# Substitutions in a minibinder against a GCN5-related N-acetyltransferase

A loop leucine, set between an arginine-proline pair and a glutamate, marks this site on the GCN5-related N-acetyltransferase from Clostridiales Family XVII. Incertae Sedis. The site also includes a nonpolar patch on the strands and the end of a helix.

Target sequence: MLVRPYRPHQDFRALLDAQCDLYQINFPRFVCTSSFLADQAQRLRVAGRRPLENGIFILDDNGTIAGFVWVAVRMDLQGAYGSVDQVYLWPPYRRQGLGELLMDAAHQFIVQHGLTTARLYVTADNQDAVRLYQRSGYQITRYEMERPMPPAPGR

Starting minibinder, 64 residues: MTEQERLGPAVTFLLEAASKGNEEAYKELSKIMTEYYETGDKKKAIKKLEKLVKKVKKEQKARQ

Predicted structure:
């Protein structure tokens, strides 16, 4: 089992095929549309042309793609940081500790860019992932809170 | 400043310049980082990156 860089011509289709499942896992009400997939295809093409700010790494099981991670260089008021935007394992490879290999590759990319901060977003509903990231050294820094609003009164 | 503390600001400055349309900065940055990954020579990479940062800053000032 080997972690290697993304090869756009070889890997593009597989990563695109994963996008619906990836988003459905992270956003339970998500509906995967052709428009969404067209947007994701464009994002993947840009990442292939801009590998210095888009680290994509493949977990390769002897020619079979087992998973991937996508880490991006981003800027905020505190400076540059590495954003771990996507982490995905195909179903046969889940719950075997293999996500750690992908996280190691993402963190190596961040360190190689001289960055000192890694950030990610994880849905509150995915408590297993929250616990994994906390064990990996991530601390919760912000909460996103939501209130359903009542309809306006009618006559 | 440590080598790691010099590396990050140089790389991120150049990536920001590239995002604003400086394709030559991206090409030069890519060459330097590819060499660094292949050789492991961080000190040489930092020197080249900082020189490129100075060049890009001079170009930006000349366009104002």
């Amino acid at each position: 089992m080997l972690v290697r860089p993304y090869r756009p011509h070889q890997d593009f289709r597989a990563l695109l095929d994963a996008q619906c499942d990836l988003y459905q896992i992270n956003f339970p009400r998500f509906v995967c549309t052709s428009s969404f997939l067209a947007d994701q295809a464009q994002r993947l093409r840009v990442a292939g042309r801009r590998p210095l700010e888009n680290g994509i790494f493949i977990l390769d099981d002897n020619g079979t793609i087992a998973g991937f991670v996508w880490v991006a260089v981003r800027m905020d008021l505190q400076g540059a940081y590495g954003s771990v935007d996507q982490v995905y394992l195909w179903p046969p490879y889940r719950r075997q500790g293999l996500g750690e290999l992908l996280m190691d590759a993402a963190h190596q990319f961040i360190v190689q860019h001289g960055l000192t901060t890694a950030r990610l977003y994880v849905t509150a509903d995915n408590q297993d992932a929250v616990r994994l990231y906390q064990r990996s050294g991530y601390q919760i820094t912000r909460y996103e809170m939501e209130r359903p609003m009542p309809p306006a009164p009618g006559r | 400043m440590t080598e790691q503390e010099r590396l990050g600001p140089a790389v991120t400055f150049l990536l920001e310049a590239a995002s604003k349309g400086n394709e030559e900065a991206y090409k030069e940055l890519s060459k330097i980082m590819t060499e660094y990954y292949e050789t492991g020579d961080k000190k040489k990479a930092i020197k080249k990156l900082e020189k490129l940062v100075k060049k890009v800053k001079k170009e930006q000032k000349a366009r104002q």

All structures and binding effects described here are computed, and none is measured. Each mutant is built on the reference, meaning the best design so far, and its substitutions carry forward only where stated.

## 1. Y37L

Binder Tyr37, in helix 2, rests against target Gln112. The Y37L variant is likely to bind about as well as the reference. Leucine keeps that contact, suggesting that the ring and hydroxyl are dispensable.

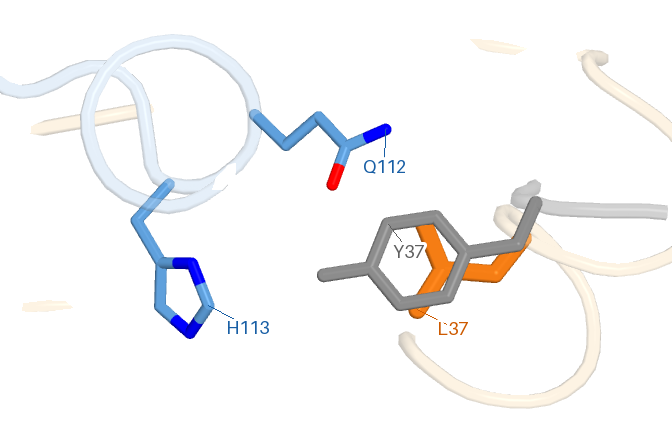
Y37L beside target Gln112 and His113, with the old side chain gray, the new one orange and target residues blue. Dashes in these pictures mark polar contacts in a single prediction; only those that persist from model to model count as bonds in the text.

## 2. E23Y

Binder Glu23, in helix 2, forms a salt bridge with target Arg50. My read on E23Y is a predicted loss in affinity. The mutant has no reliable placement on the target, possibly because tyrosine lacks the charge that complements arginine.

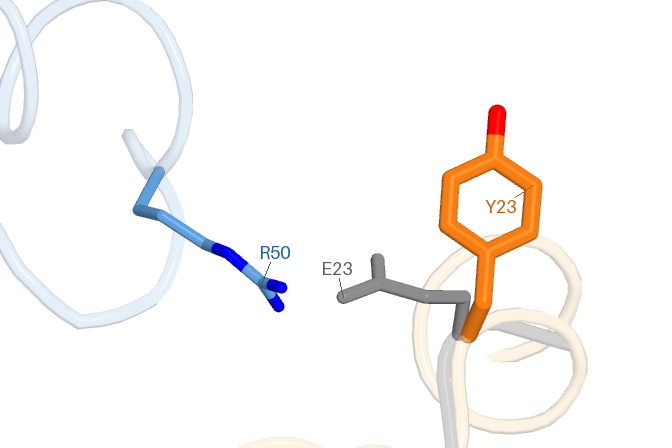
E23Y laid onto the earlier design's pose, with target Arg50.

## 3. E23K

Lysine reverses the charge of binder Glu23, the partner of target Arg50. When E23K is introduced, the modelled complex is weaker. Its geometry is uncertain, but repulsion between lysine and arginine is a plausible cause.

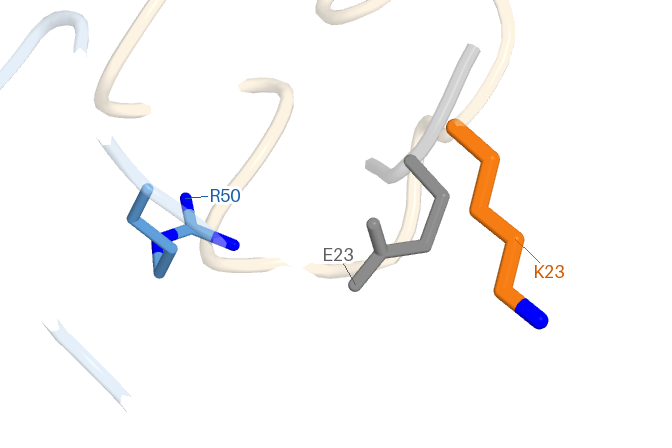
E23K with target Arg50.

## 4. L7T/E23Q

Binder Leu7, in helix 1, lies against target His113 and Gly114, while binder Glu23 pairs with target Arg50. Predicted binding is impaired for L7T/E23Q, and no dependable arrangement emerges. Threonine offers less nonpolar surface and glutamine has no charge, so either could contribute.

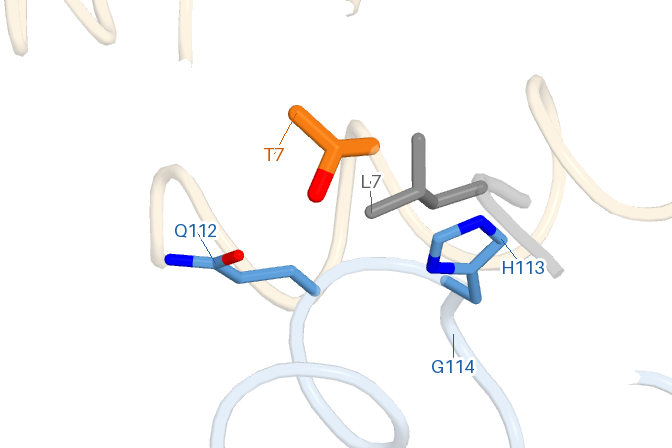
L7T with target Gln112, His113 and Gly114.

## 5. Y26N/L29I

In binder helix 2, Tyr26 contacts target Arg50 and Leu52 and hydrogen-bonds to the target's Leu52 backbone and Glu53. Binder Leu29 also meets Leu52. The Y26N/L29I variant is expected to bind less avidly than the reference. Its contacts are unresolved. Asparagine probably cannot match tyrosine's reach, though the change in shape at position 29 may also matter.

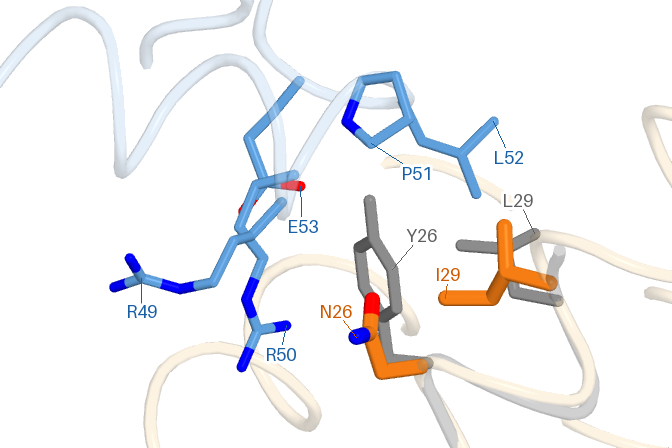
Y26N/L29I laid onto the earlier design's pose, with target Arg49 through Glu53.

## 6. E16K/Y37I

Binder Glu16, in helix 1, grazes target Met75, and binder Tyr37 leans on target Gln112. I read E16K/Y37I as a predicted gain in affinity, and it becomes the reference. Lys16 now lies against Met75, while Ile37 only brushes Gln112. Lysine's longer hydrocarbon stretch may suit methionine, but neither substitution can be credited alone.

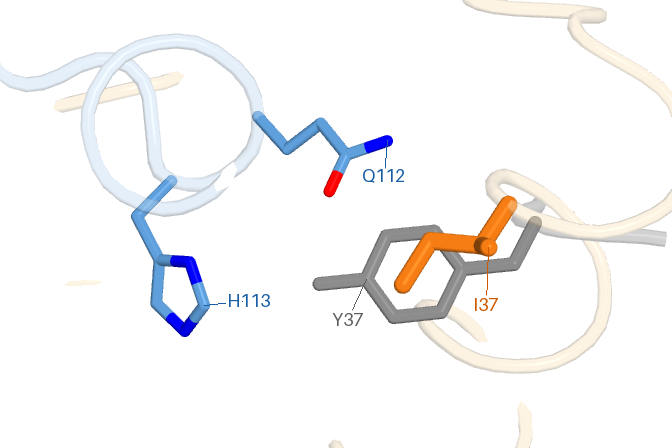
Y37I with target Gln112 and His113.

## 7. E23D

Aspartate shortens binder Glu23, which bridges to target Arg50. With E23D, the computed complex is about as tight as before, although Asp23 makes no persistent target contact. Given the tyrosine and lysine results, a nearby negative charge may matter more than a fixed salt bridge.

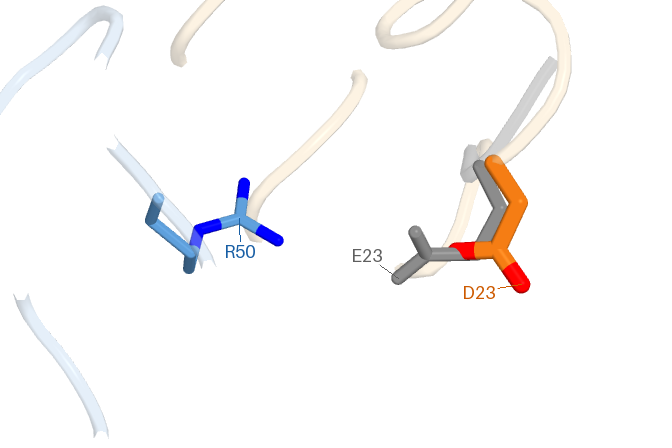
E23D with target Arg50.

## 8. Y26M

Binder Tyr26 sits against target Arg50 and Leu52 and hydrogen-bonds to target Glu53. Predicted binding is severely impaired for Y26M, which cannot be placed with confidence. Methionine is nonpolar but has neither ring nor hydroxyl, so hydrophobicity alone seems insufficient here.

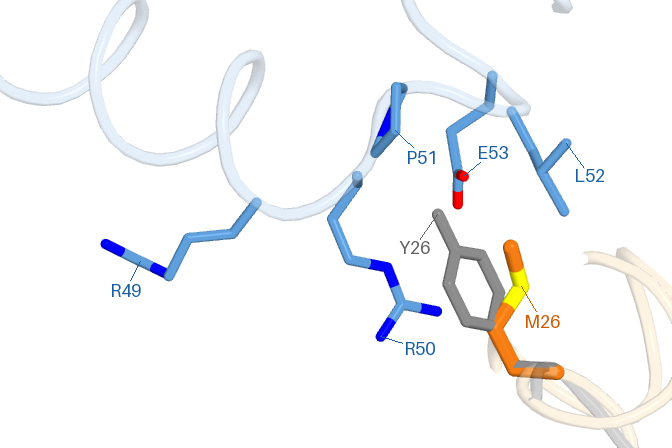
Y26M laid onto the earlier design's pose, with target Arg49 through Glu53.

## 9. A18G

Binder Ala18, in helix 1, makes glancing contact with target Arg50. The A18G variant is predicted to bind more avidly and becomes the reference. Glycine touches Arg50 just as lightly, so the contacts do not explain the gain.

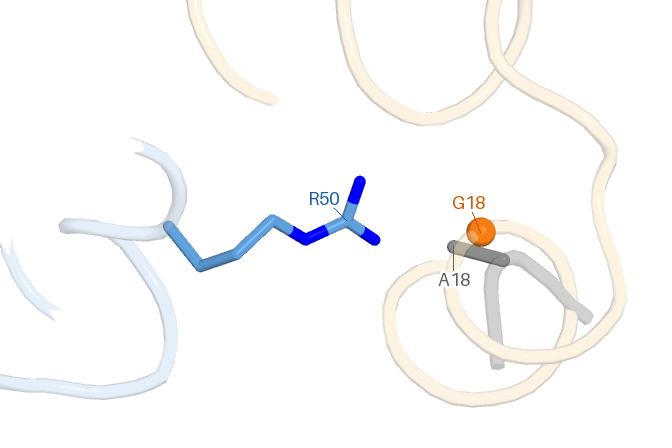
A18G with target Arg50.

## 10. P9K/T12V

In binder helix 1, Pro9 has no lasting target contact, while Thr12 rests on target Met75 and Ala80. My read on P9K/T12V is a large predicted gain in affinity, and both substitutions carry forward. Val12 keeps the same partners, and Lys9 gains none. Valine replaces a hydroxyl with a methyl against a nonpolar patch, and removing proline may steady the helix. Their contributions cannot be separated.

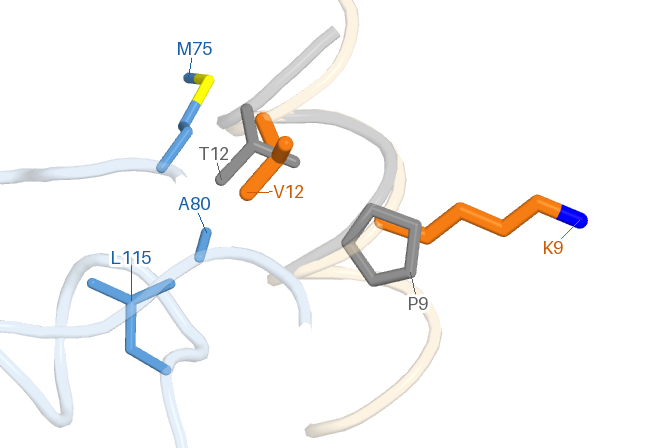
P9K/T12V with target Met75, Ala80 and Leu115.

## 11. E23D

Binder Glu23 still pairs with target Arg50 in the updated reference. When E23D is introduced here, predicted affinity is essentially the same. The salt bridge again disappears, supporting the inference that retaining the charge is enough.

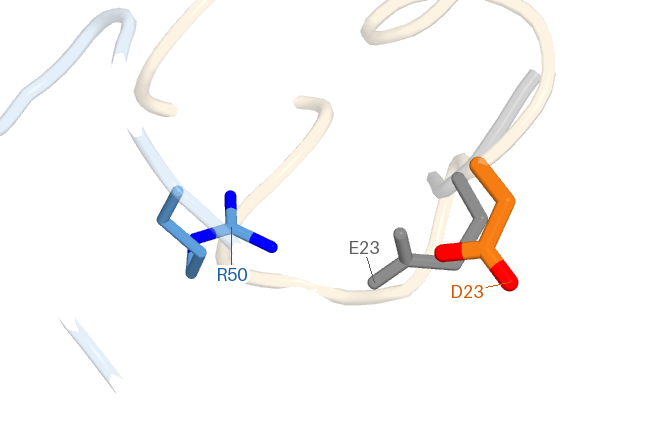
E23D beside target Arg50.

## 12. K16D/Y26F

Binder Lys16 contacts target Met75. Binder Tyr26 lies across target Arg50, Leu52 and Glu53, hydrogen-bonding to the Leu52 backbone and Glu53. Modelled binding is greatly impaired for K16D/Y26F, with no trustworthy bound structure. Phenylalanine cannot supply the hydroxyl's hydrogen bonds, but a short, charged aspartate near Met75 could also be costly.

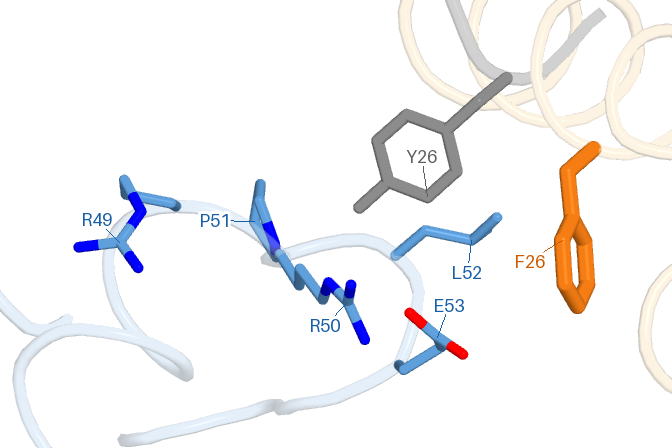
Y26F with target Arg49 through Glu53.

## 13. S19A

Binder Ser19, in helix 1, skims target Arg50. The S19A variant is expected to bind about as well as the reference. Alanine keeps the marginal contact, so the serine hydroxyl probably contributes little.

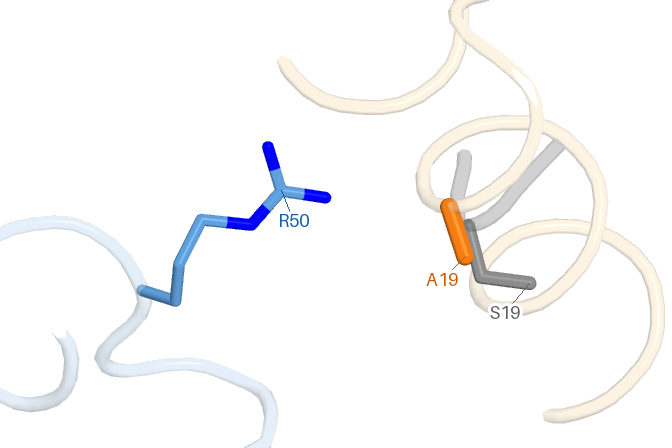
S19A with target Arg50.

## 14. L7T/G8Q

Binder Leu7 presses against target His113 and Gly114, which its helix 1 neighbour Gly8 only brushes. I read L7T/G8Q as a large predicted loss in affinity. The new contacts are uncertain. Both mutants containing L7T lose ground, which suggests that leucine matters without isolating it. Glutamine might also crowd the space that glycine leaves open.

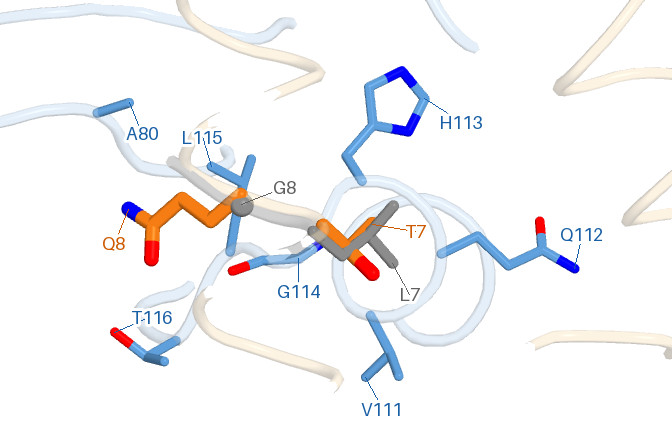
L7T/G8Q with target Ala80 and Val111 through Thr116.

## 15. S30V/I37Q

In binder helix 2, Ser30 meets target Leu52, and Ile37 now rests on target Gln112. With S30V/I37Q, the computed complex is weaker. Val30 still contacts Leu52, while Gln37 scarcely reaches Gln112. Extra bulk at position 30 or lost nonpolar contact at 37 could be responsible.

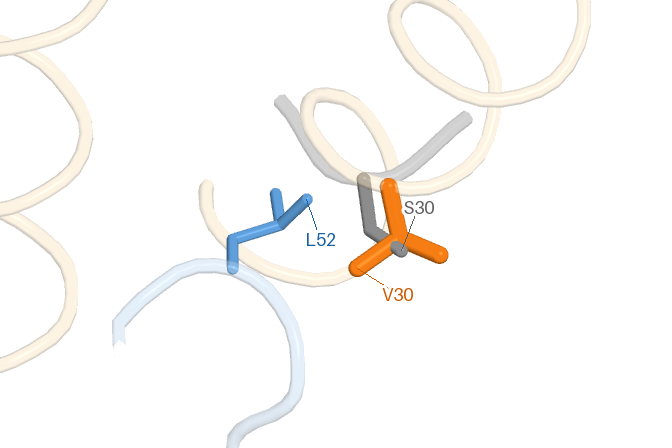
S30V with target Leu52.

## 16. K16Q

Binder Lys16 lies along target Met75. Predicted binding is essentially unchanged for K16Q. Glutamine preserves the contact, suggesting that this position does not need a positive charge.

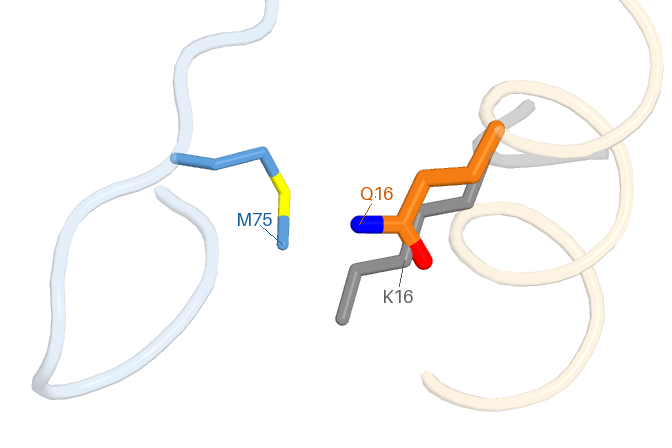
K16Q with target Met75.

## 17. L29V

Binder Leu29 sits against target Leu52. The L29V variant is predicted to bind far less avidly than the reference. Valine still contacts Leu52, so the contacts alone do not account for the drop. Its shorter, beta-branched side chain may fit less snugly or destabilize helix 2.

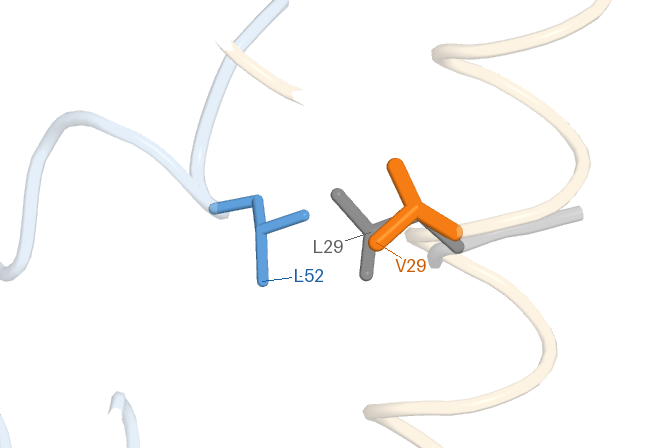
L29V with target Leu52.

## 18. L7F/K16E

Binder Leu7 contacts target His113 and Gly114, and binder Lys16 contacts target Met75. My read on L7F/K16E is a large predicted loss in affinity. No convincing binding geometry emerges. Phenylalanine may be too bulky, while glutamate restores a residue that only grazed Met75 in the starting design. Either could contribute.

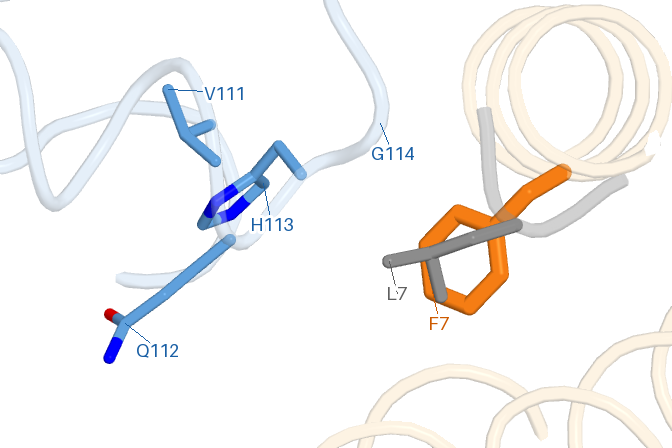
L7F with target Val111 through Gly114.

## 19. S30G

Binder Ser30 rests against target Leu52. When S30G is introduced, the modelled complex is tighter, and this mutant becomes the reference. Gly30 only grazes Leu52, and binder Met33 loses its contact with that leucine. Reduced contact does not itself explain a gain, though removing the side chain may let the target loop settle more comfortably.

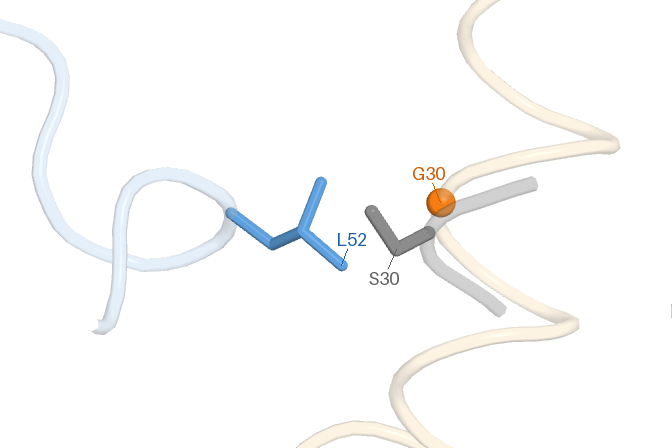
S30G with target Leu52.

## The final design

The best design combines P9K/T12V/E16K/A18G/S30G/Y37I. It is predicted to bind far better than the starting design, and its interface is modelled with confidence.

Final sequence: MTEQERLGKAVVFLLKAGSKGNEEAYKELGKIMTEYIETGDKKKAIKKLEKLVKKVKKEQKARQ

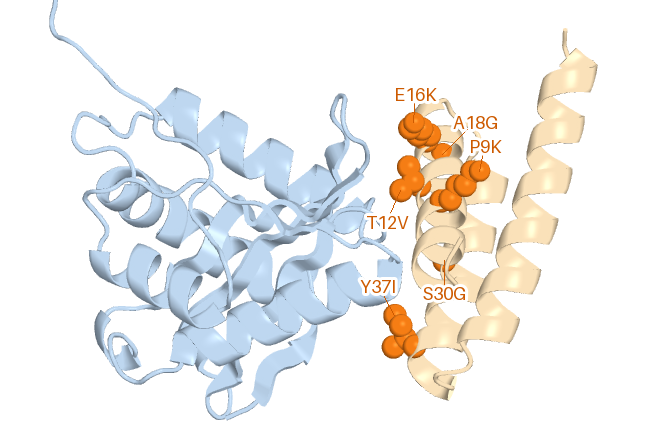
The final complex, with the target pale blue, the binder pale orange and side chains that differ from the start as orange spheres.

## What this target wants

At the target loop around Leu52, the predictions favor binder Tyr26, which combines ring packing with hydrogen bonds, alongside Leu29 and a glycine at position 30. Near target Arg50 they favor an acidic binder residue at 23, either glutamate or aspartate. Glycine is also preferred to alanine at binder position 18, for unclear reasons.

Over target Met75 and Ala80, the favored binder has nonpolar Val12, introduced together with the replacement of Pro9, and a long side chain at 16, either lysine or glutamine. Around target Gln112 to Gly114, it keeps Leu7 and a hydrophobic residue at 37. Binder Gln4 hydrogen-bonds to the target backbone at Val111 and Leu115, and binder Val11, Leu15 and Tyr36 add packing, but these positions are untested.

The predictions argue against methionine at binder position 26, valine at 29, and tyrosine or lysine at 23. Paired substitutions give less certain warnings against asparagine or phenylalanine at 26, threonine or phenylalanine at 7, an acid at 16, added bulk at 8 or 30, and glutamine at 37.